# Editing a nanobody against an Mth938-like protein

The target was a bacterial Mth938-like domain-containing protein.

Target sequence: MDEVRVGNYRFGEVEVDGRPFRRDLKIVRGRVREGWWRDRGHAVGEADLVDVIEARPAVLVLGTGASGLMRPDPGLEEALAAREIRLEALPSARAVERFNELCREMGAERVALAIHLTC

Starting nanobody, numbered sequentially along the chain: QVQLVESGGGLVQPGGRLRLSCAASGFTFSKAELQWYRQSPGTERELVAAIADDADGQDYGDSVKGRFTISRDNAKTTVYLEMNSLKPEDTATYYCSADWPRDQYWGRGTQVTVSS

Co-folded model of the target and the binder:
């Protein structure tokens, strides 16, 4: 399995392995899951992350939009920590860089990404 | 039934201005992120501007930043795009879009042509 790389983030677009995506997405165990929707548009709860939680990564990198406006629900970080998942919430450009760093350090199967591409 | 209807397009000279409107119905407008996209023939749709559900968060594509302004009026369930300093490169069909709750809805588009 080749290592996944995420790059060229810009407002409303991100590339994964050179292929452009224009909808919010997740990467779980190195595989892209396009079409990430949330019950509330600018909030994130456990119900939005079931597949991430089931994959049991060491870290979830959460891309919070171009200006960092998407918000984890109260208690999300604690719920993930109880499952030994560290949450790193960052503006989406930084989230892309951070995801790639962590994948290099600990392997793609231990890192998940959930990224909001717009605001 | 969700509806998004754009208006305000037209022909304008370079350096001109236009204001696009998008009237929305059939969903909880105040909780949706609204966007404007554009598309020229032979190209993929390009995200131009987006505005968050709280109206304090808005972002723009690099090619329009500083020239275009997105805004929303929740009482009128309408999203706007103010377009200033228009260039021939801005010629496109402009589409209104809304994300709510687990889907993306699209208008039919309005044509903007910037030509001498």
């Amino acid at each position: 399995m080749d290592e996944v790389r995420v790059g060229n983030y810009r407002f409303g677009e991100v590339e994964v392995d050179g292929r452009p995506f224009r909808r919010d997405l997740k990467i779980v165990r190195g595989r892209v899951r396009e079409g990430w929707w949330r019950d509330r548009g600018h909030a994130v709860g456990e119900a939005d992350l079931v597949d991430v939680i089931e994959a049991r990564p060491a870290v979830l990198v959460l891309g919070t939009g171009a200006s960092g406006l998407m918000r984890p629900d109260p208690g999300l970080e604690e719920a993930l920590a109880a499952r030994e998942i560290r949450l790193e919430a960052l503006p989406s450009a930084r989230a892309v860089e951070r995801f790639n760093e962590l994948c290099r350090e600990m392997g793609a199967e231990r890192v998940a990404l959930a990224i909001h591409l717009t605001c | 039934q969700v509806q998004l209807v754009e208006s305000g397009g037209g022909l304008v000279q370079p350096g001109g201005r236009l204001r696009l409107s998008c009237a929305a119905s059939g969903f909880t407008f105040s909780k949706a992120e609204l966007q404007w996209y554009r598309q020229s023939p032979g190209t993929e749709r390009e995200l131009v501007a987006a505005i968050a559900d709280d109206a304090d968060g808005q972002d723009y594509g690099d090619s329009v930043k500083g020239r275009f302004t997105i805004s929303r009026d929740n009482a009128k369930t309408t999203v706007y795009l103010e377009m200033n300093s228009l260039k021939p490169e801005d010629t496109a069909t402009y589409y209104c879009s809304a994300d709510w709750p687990r889907d993306q809805y699209w208008g039919r588009g309005t044509q903007v042509t910037v030509s001498s």

All structures and binding changes here were computed predictions, and none was measured.

## CDR1 and the target's His42

In round 1, changing glutamate 33 to threonine was predicted to weaken the complex greatly. The binder's Glu33 had hydrogen-bonded to the target's His42, His116 and Thr118 and lain against His42 and Cys119. With threonine, the nanobody could not be placed reliably, perhaps because a short, neutral side chain could not reach those partners.

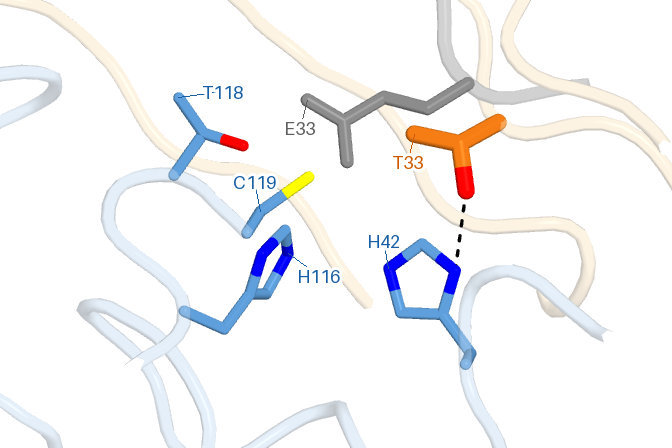
Glutamate 33 to threonine, with the old side chain gray, the new one orange, and the target's His42, His116, Thr118 and Cys119 blue. The close-ups each come from a single predicted structure, whose polar contacts are dashed; only those that persist from model to model count as bonds in the text.

## CDR3 along the target's Trp37

Round 2 changed tryptophan 100 to tyrosine, which tightened the predicted grip and gave a new lead. Tryptophan had made no consistent contact, and tyrosine only grazed the target's Asp39. Elsewhere, the binder's Ala50 met the target's Cys119, and its Asp53 hydrogen-bonded to the backbone of the target's His42. The smaller ring may have let the whole nanobody seat better.

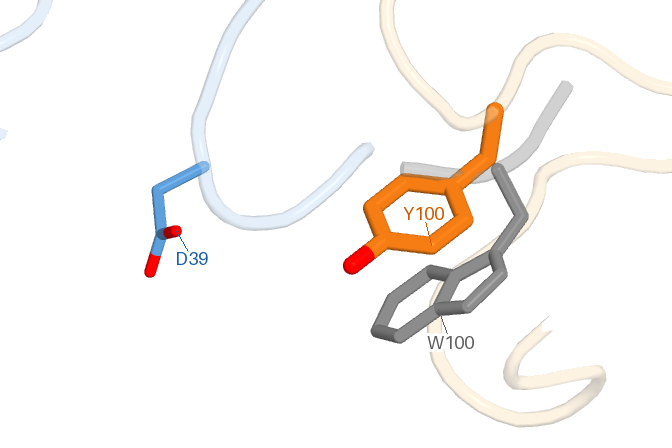
Tryptophan 100 to tyrosine, with the target's Asp39.

The expected effect on affinity of proline 101 to valine, in round 3, was detrimental. Proline had no regular partner, and valine just brushed the target's Trp37. The binder's Arg102 gained contact with that ring while Asp99 lost it, and the recent Ala50 and Asp53 contacts disappeared. Proline's constrained backbone may have been holding the loop in a useful shape.

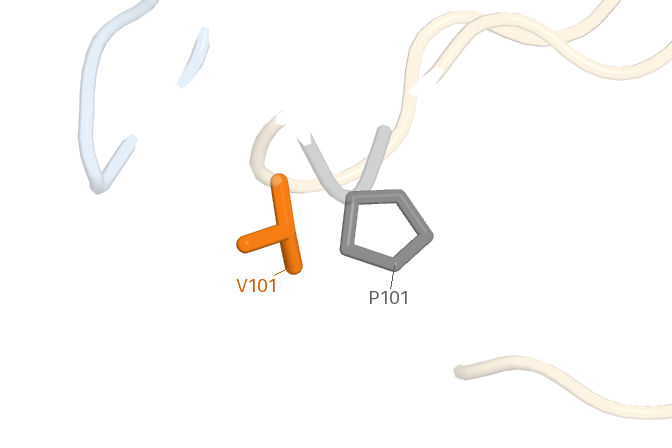
Proline 101 to valine, with no target residue close enough to draw.

For round 4, arginine 102 to tyrosine, the prediction was weaker binding than the current lead. Tyrosine rested against the target's Trp37, which arginine had only skimmed, but the same contacts of the binder's Ala50 and Asp53 were lost. A closer fit in CDR3 seemed to come at the expense of CDR2.

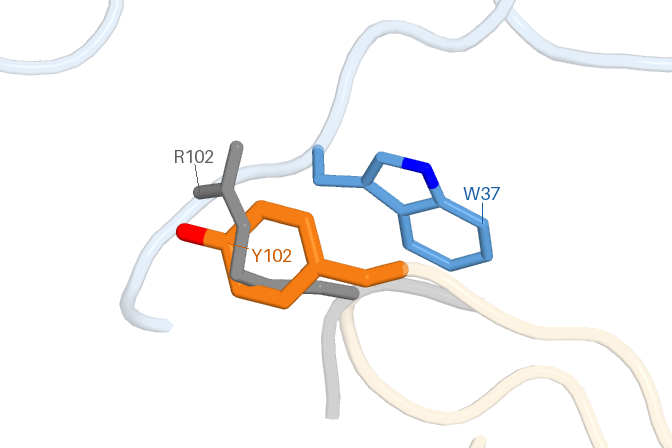
Arginine 102 to tyrosine, with the target's Trp37.

Owing to the round 5 edit, aspartate 103 to glutamate, the modelled complex weakened. Both acids only grazed the target's Arg23 and Trp37. The binder's Arg102 moved against Trp37, while its Glu33 and Ala50 left the target's Cys119 and its Leu47 left Thr118. Nothing at position 103 itself explained the shift, and Tyr100 remained the only edit carried forward.

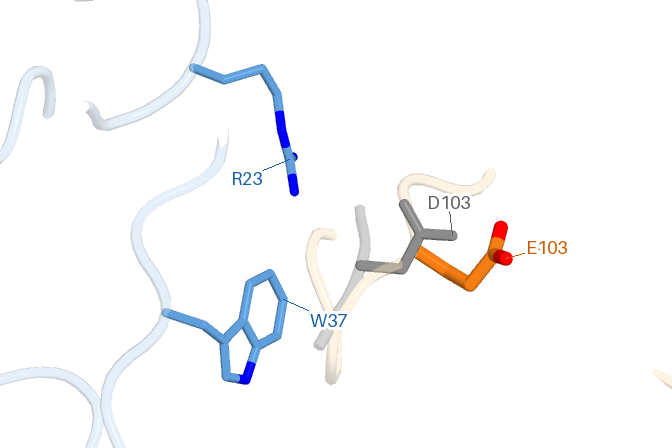
Aspartate 103 to glutamate, with the target's Arg23 and Trp37.

## CDR1 and CDR2, from the target's Arg22 to His42

Round 6 altered the binder at two positions, glutamine 35 to arginine and glycine 57 to asparagine. Its predicted grip tightened, and both edits entered the current lead. Glutamine had just reached the target's Thr118, whereas the longer arginine hydrogen-bonded to the backbone of the target's Arg22. Asparagine kept glycine's light contact with the target's Leu69 and Cys119 and also brushed His42.

Around them, the binder's Glu33 and Ala50 settled against the target's Thr118, with Glu33 giving up His116 and Cys119. The binder's Glu44 switched its salt bridge from the target's Arg22 to Arg10. This round could not divide the credit between the two edits.

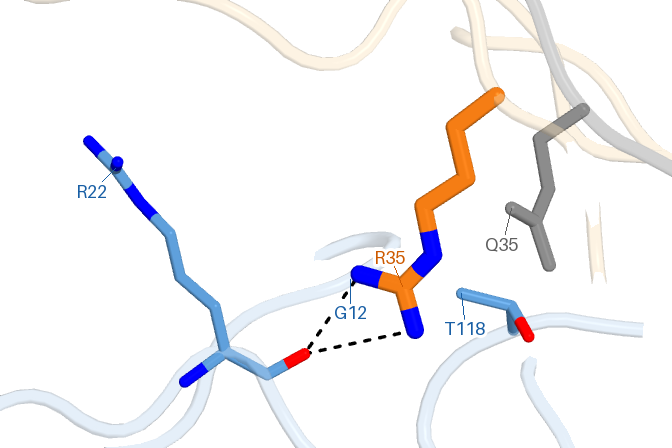
Glutamine 35 to arginine, with the target's Gly12, Arg22 and Thr118.

In round 7, arginine 35 to glutamine together with arginine 102 to histidine had a strongly detrimental effect on predicted affinity. The backbone bond to the target's Arg22 went, and glutamine found no lasting replacement. Histidine lay against the target's Trp37, where arginine had been grazing Arg23. The binder's Glu33 and Ala50 left the target's Thr118, and its Glu44 returned to Arg22. Much of the previous rearrangement was thus undone, though either edit could have contributed.

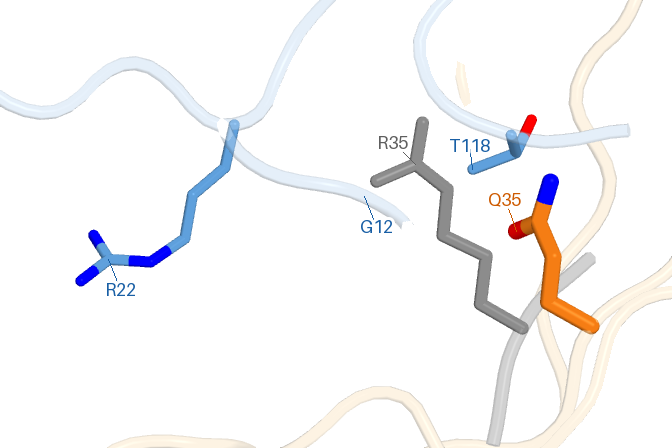
Arginine 35 to glutamine, with the target's Gly12, Arg22 and Thr118.

Round 8, alanine 32 to glycine, was predicted to bind far more weakly than the current lead. Neither residue consistently touched the target, so the contacts offered no explanation. Glycine may have loosened CDR1 right beside the binder's Glu33.

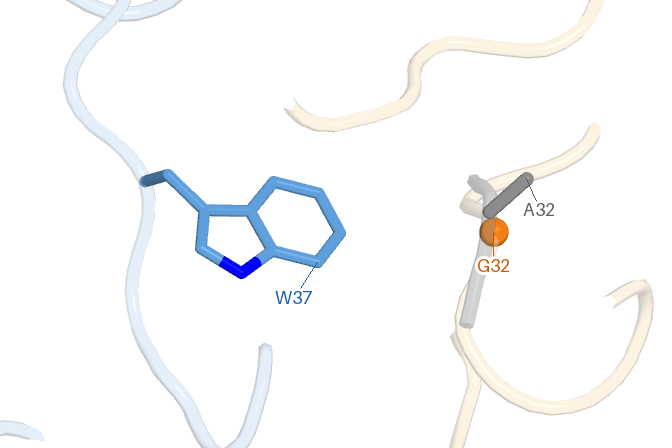
Alanine 32 to glycine, with the target's Trp37.

With aspartate 54 changed to threonine in round 9, the computed complex weakened sharply. Both side chains lay against the target's His42. The binder's Ala50 and Asn57 gained contact with the target's Phe11 and Leu69, respectively, but its Arg35 lost the bond to Arg22, its Glu44 the salt bridge to Arg10, and its Glu33 the close fit against Thr118. Threonine branches next to the backbone, which may have distorted the CDR2 turn.

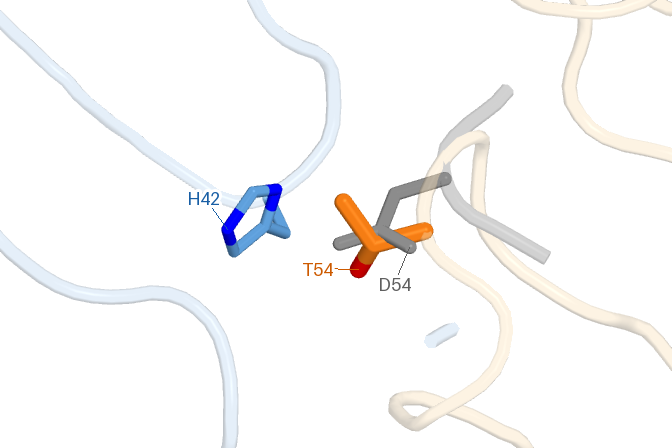
Aspartate 54 to threonine, with the target's His42.

## The target's Arg23, Trp37 and Thr118

Round 10 changed aspartate 99 to phenylalanine, tightening the modelled grip, and this variant became the current lead. Aspartate had by then formed a salt bridge with the target's Arg23, and phenylalanine lay against that arginine instead. An aromatic ring can suit arginine's flat, charged end, and it costs less to strip of water than a carboxylate does.

The binder's Ala50 gained the target's Phe11, while its Asp53 met Gly41 and bonded to the His42 backbone. These gains apparently outweighed looser contact of the binder's Glu33 with the target's Thr118, the parting of its Asp59 from Cys119, and the loss of a bond from its Tyr100 backbone to Arg23.

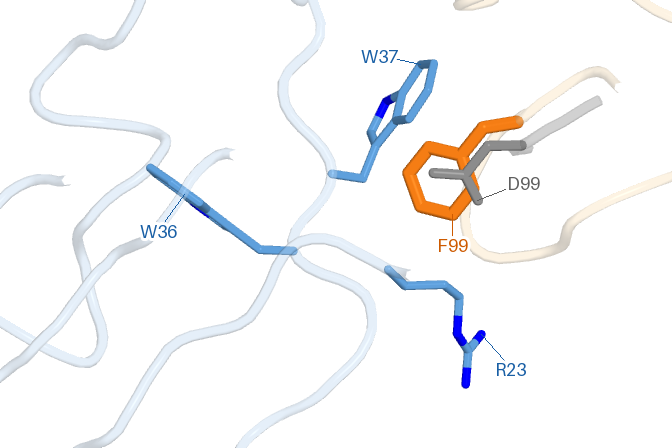
Aspartate 99 to phenylalanine, with the target's Arg23, Trp36 and Trp37.

The expected effect of round 11, glutamate 33 to tyrosine plus tyrosine 100 to leucine, was severely detrimental. In the current lead, Glu33 hydrogen-bonded to the target's Thr118 and Tyr100 rested on the target's Trp37. The variant had no dependable binding position. Harm at position 33 would agree with round 1, but losing the aromatic ring at 100 may also have mattered.

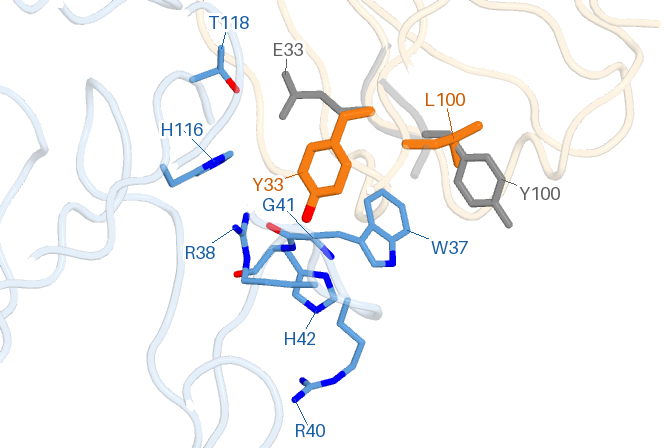
Glutamate 33 to tyrosine and tyrosine 100 to leucine, overlaid on the earlier pose with target residues including Trp37, His42, His116 and Thr118.

## CDR2 and the binder's position 35

For asparagine 57 to tyrosine, in round 12, binding was predicted to fall below that of the current lead. Asparagine had come to hydrogen-bond with the backbone of the target's Leu69 and Cys119, and tyrosine traded this for contact with the target's His42. The binder's Asp59 gained the target's Cys119, but its Asp53 lost contacts along Arg40, Gly41 and His42. The bulky ring probably crowded a site better served by a small amide.

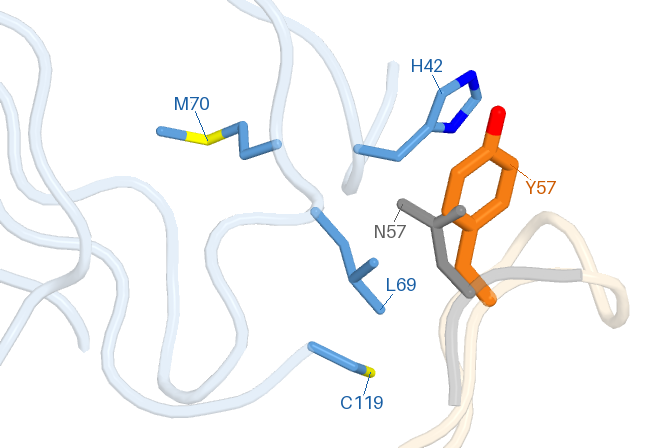
Asparagine 57 to tyrosine, with the target's His42, Leu69, Met70 and Cys119.

After aspartate 54 was changed to glutamate in round 13, the predicted complex held about as before, and the current lead was kept. Glutamate lay against the target's His42 just as aspartate had, suggesting there was room for a longer side chain.

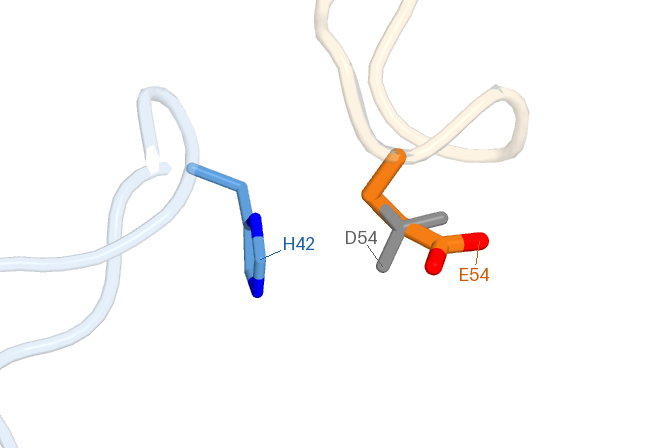
Aspartate 54 to glutamate, with the target's His42.

Round 14 changed arginine 35 to glutamine on its own, and the predicted grip loosened greatly. Without the arginine that had bonded to the backbone of the target's Arg22, no trustworthy arrangement of the complex emerged. This isolated Arg35 as important to the current lead, although the starting design had managed with glutamine. The interface had apparently come to depend on it.

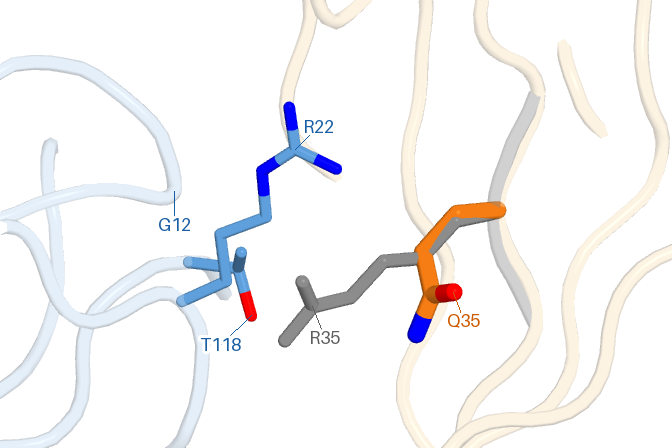
Arginine 35 to glutamine, overlaid on the earlier pose with the target's Gly12, Arg22 and Thr118.

In round 15, arginine 35 to phenylalanine with aspartate 59 to tyrosine was very detrimental to computed affinity. The binder's Asp59 had rested on the target's Phe11 and hydrogen-bonded to both the side chain and backbone of Ser67. The variant's placement was too uncertain to read contacts from. Phenylalanine's side chain cannot donate arginine's hydrogen bond, which might have been enough, so the effect of Tyr59 remained unknown.

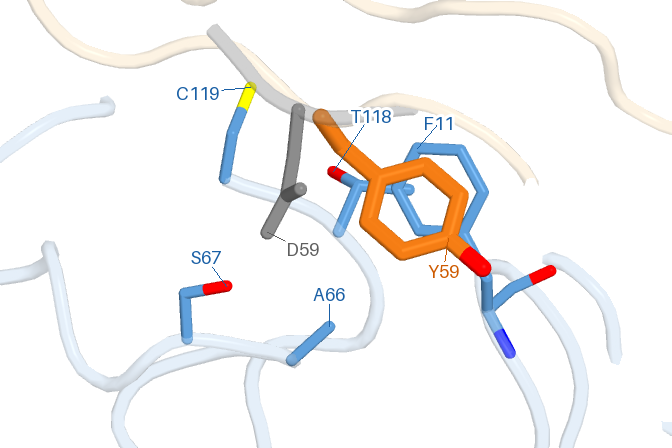
Aspartate 59 to tyrosine, overlaid on the earlier pose with the target's Phe11, Ala66, Ser67, Thr118 and Cys119.

Round 16, arginine 35 to lysine and asparagine 57 to lysine, was predicted to bind much more weakly than the current lead. Lys35 only skimmed the target's Thr118, and Lys57 lay against the target's His42 and Leu69. Neither kept its predecessor's backbone bonding. The binder's Phe99 gained the target's Trp37, but its Ala50 left Phe11, its Asp53 left Arg40 and Gly41, and its Glu44 came near the like-charged Glu13. Positive charge alone did not preserve the Arg22 bond here, though the two edits could not be separated.

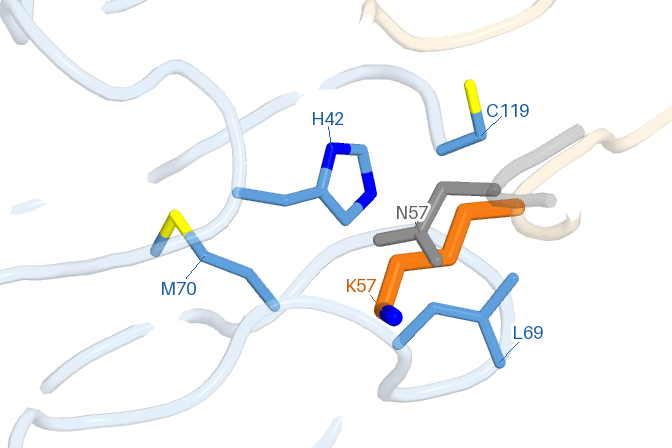
Asparagine 57 to lysine, with the target's His42, Leu69, Met70 and Cys119.

With aspartate 54 changed to asparagine in round 17, the modelled complex stayed about as strong, and the current lead stood. Contact with the target's His42 persisted, and the binder's Asn57 drew against the target's Cys119. Since glutamate and asparagine were both tolerated, threonine's cost more likely came from its shape than from the missing charge.

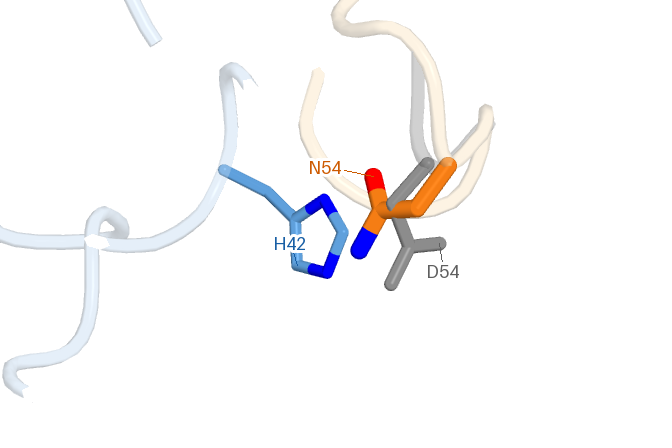
Aspartate 54 to asparagine, with the target's His42.

## The whole interface

The best design was the lead from round 10, carrying Arg35, Asn57, Phe99 and Tyr100. It was predicted to bind far better than the start, through a confidently modelled interface.

Final sequence: QVQLVESGGGLVQPGGRLRLSCAASGFTFSKAELRWYRQSPGTERELVAAIADDADNQDYGDSVKGRFTISRDNAKTTVYLEMNSLKPEDTATYYCSAFYPRDQYWGRGTQVTVSS

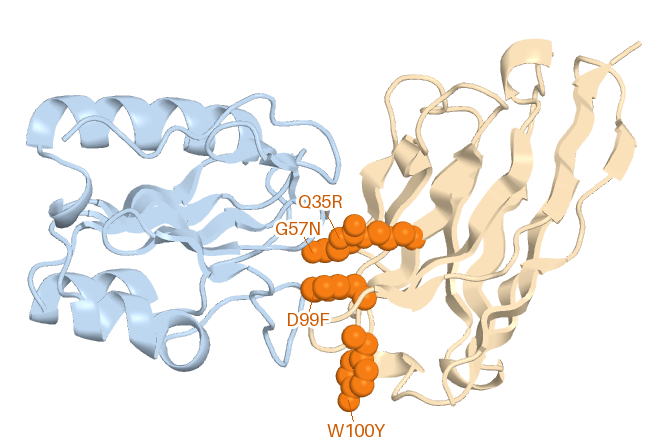
The final complex, with the target pale blue, the binder pale orange, and side chains that differ from the start as orange spheres.

The predictions favored a binder that hydrogen-bonded to the target's exposed loop backbone. That meant arginine at binder position 35 for the target's Arg22, asparagine at 57 for Leu69 and Cys119, and aspartate at 53 for Gly41 and His42. Glutamate at 33 for the target's Thr118 and aspartate at 59 for Ser67 added further polar anchors, though 53 was never varied and 59 never alone. Position 54, against the target's His42, accepted aspartate, glutamate or asparagine.

In CDR3, the predictions favored phenylalanine at 99 against the target's Arg23, with tyrosine at 100 and proline at 101 against Trp37. The binder's Arg102 also bonded through its backbone to the target's Arg23. Two unedited patches completed the interface: the binder's Leu47 and Ala50 covered the target's Phe11, and its Lys31 lay on Trp37 while forming a salt bridge with Asp39.

The predictions argued against replacing the binder's Glu33 or Arg35, and against glycine at 32, threonine at 54, a bulky ring at 57, valine at 101, tyrosine at 102 and glutamate at 103. A new local contact was seldom favored when it pulled CDR2 away from the target's His42 loop.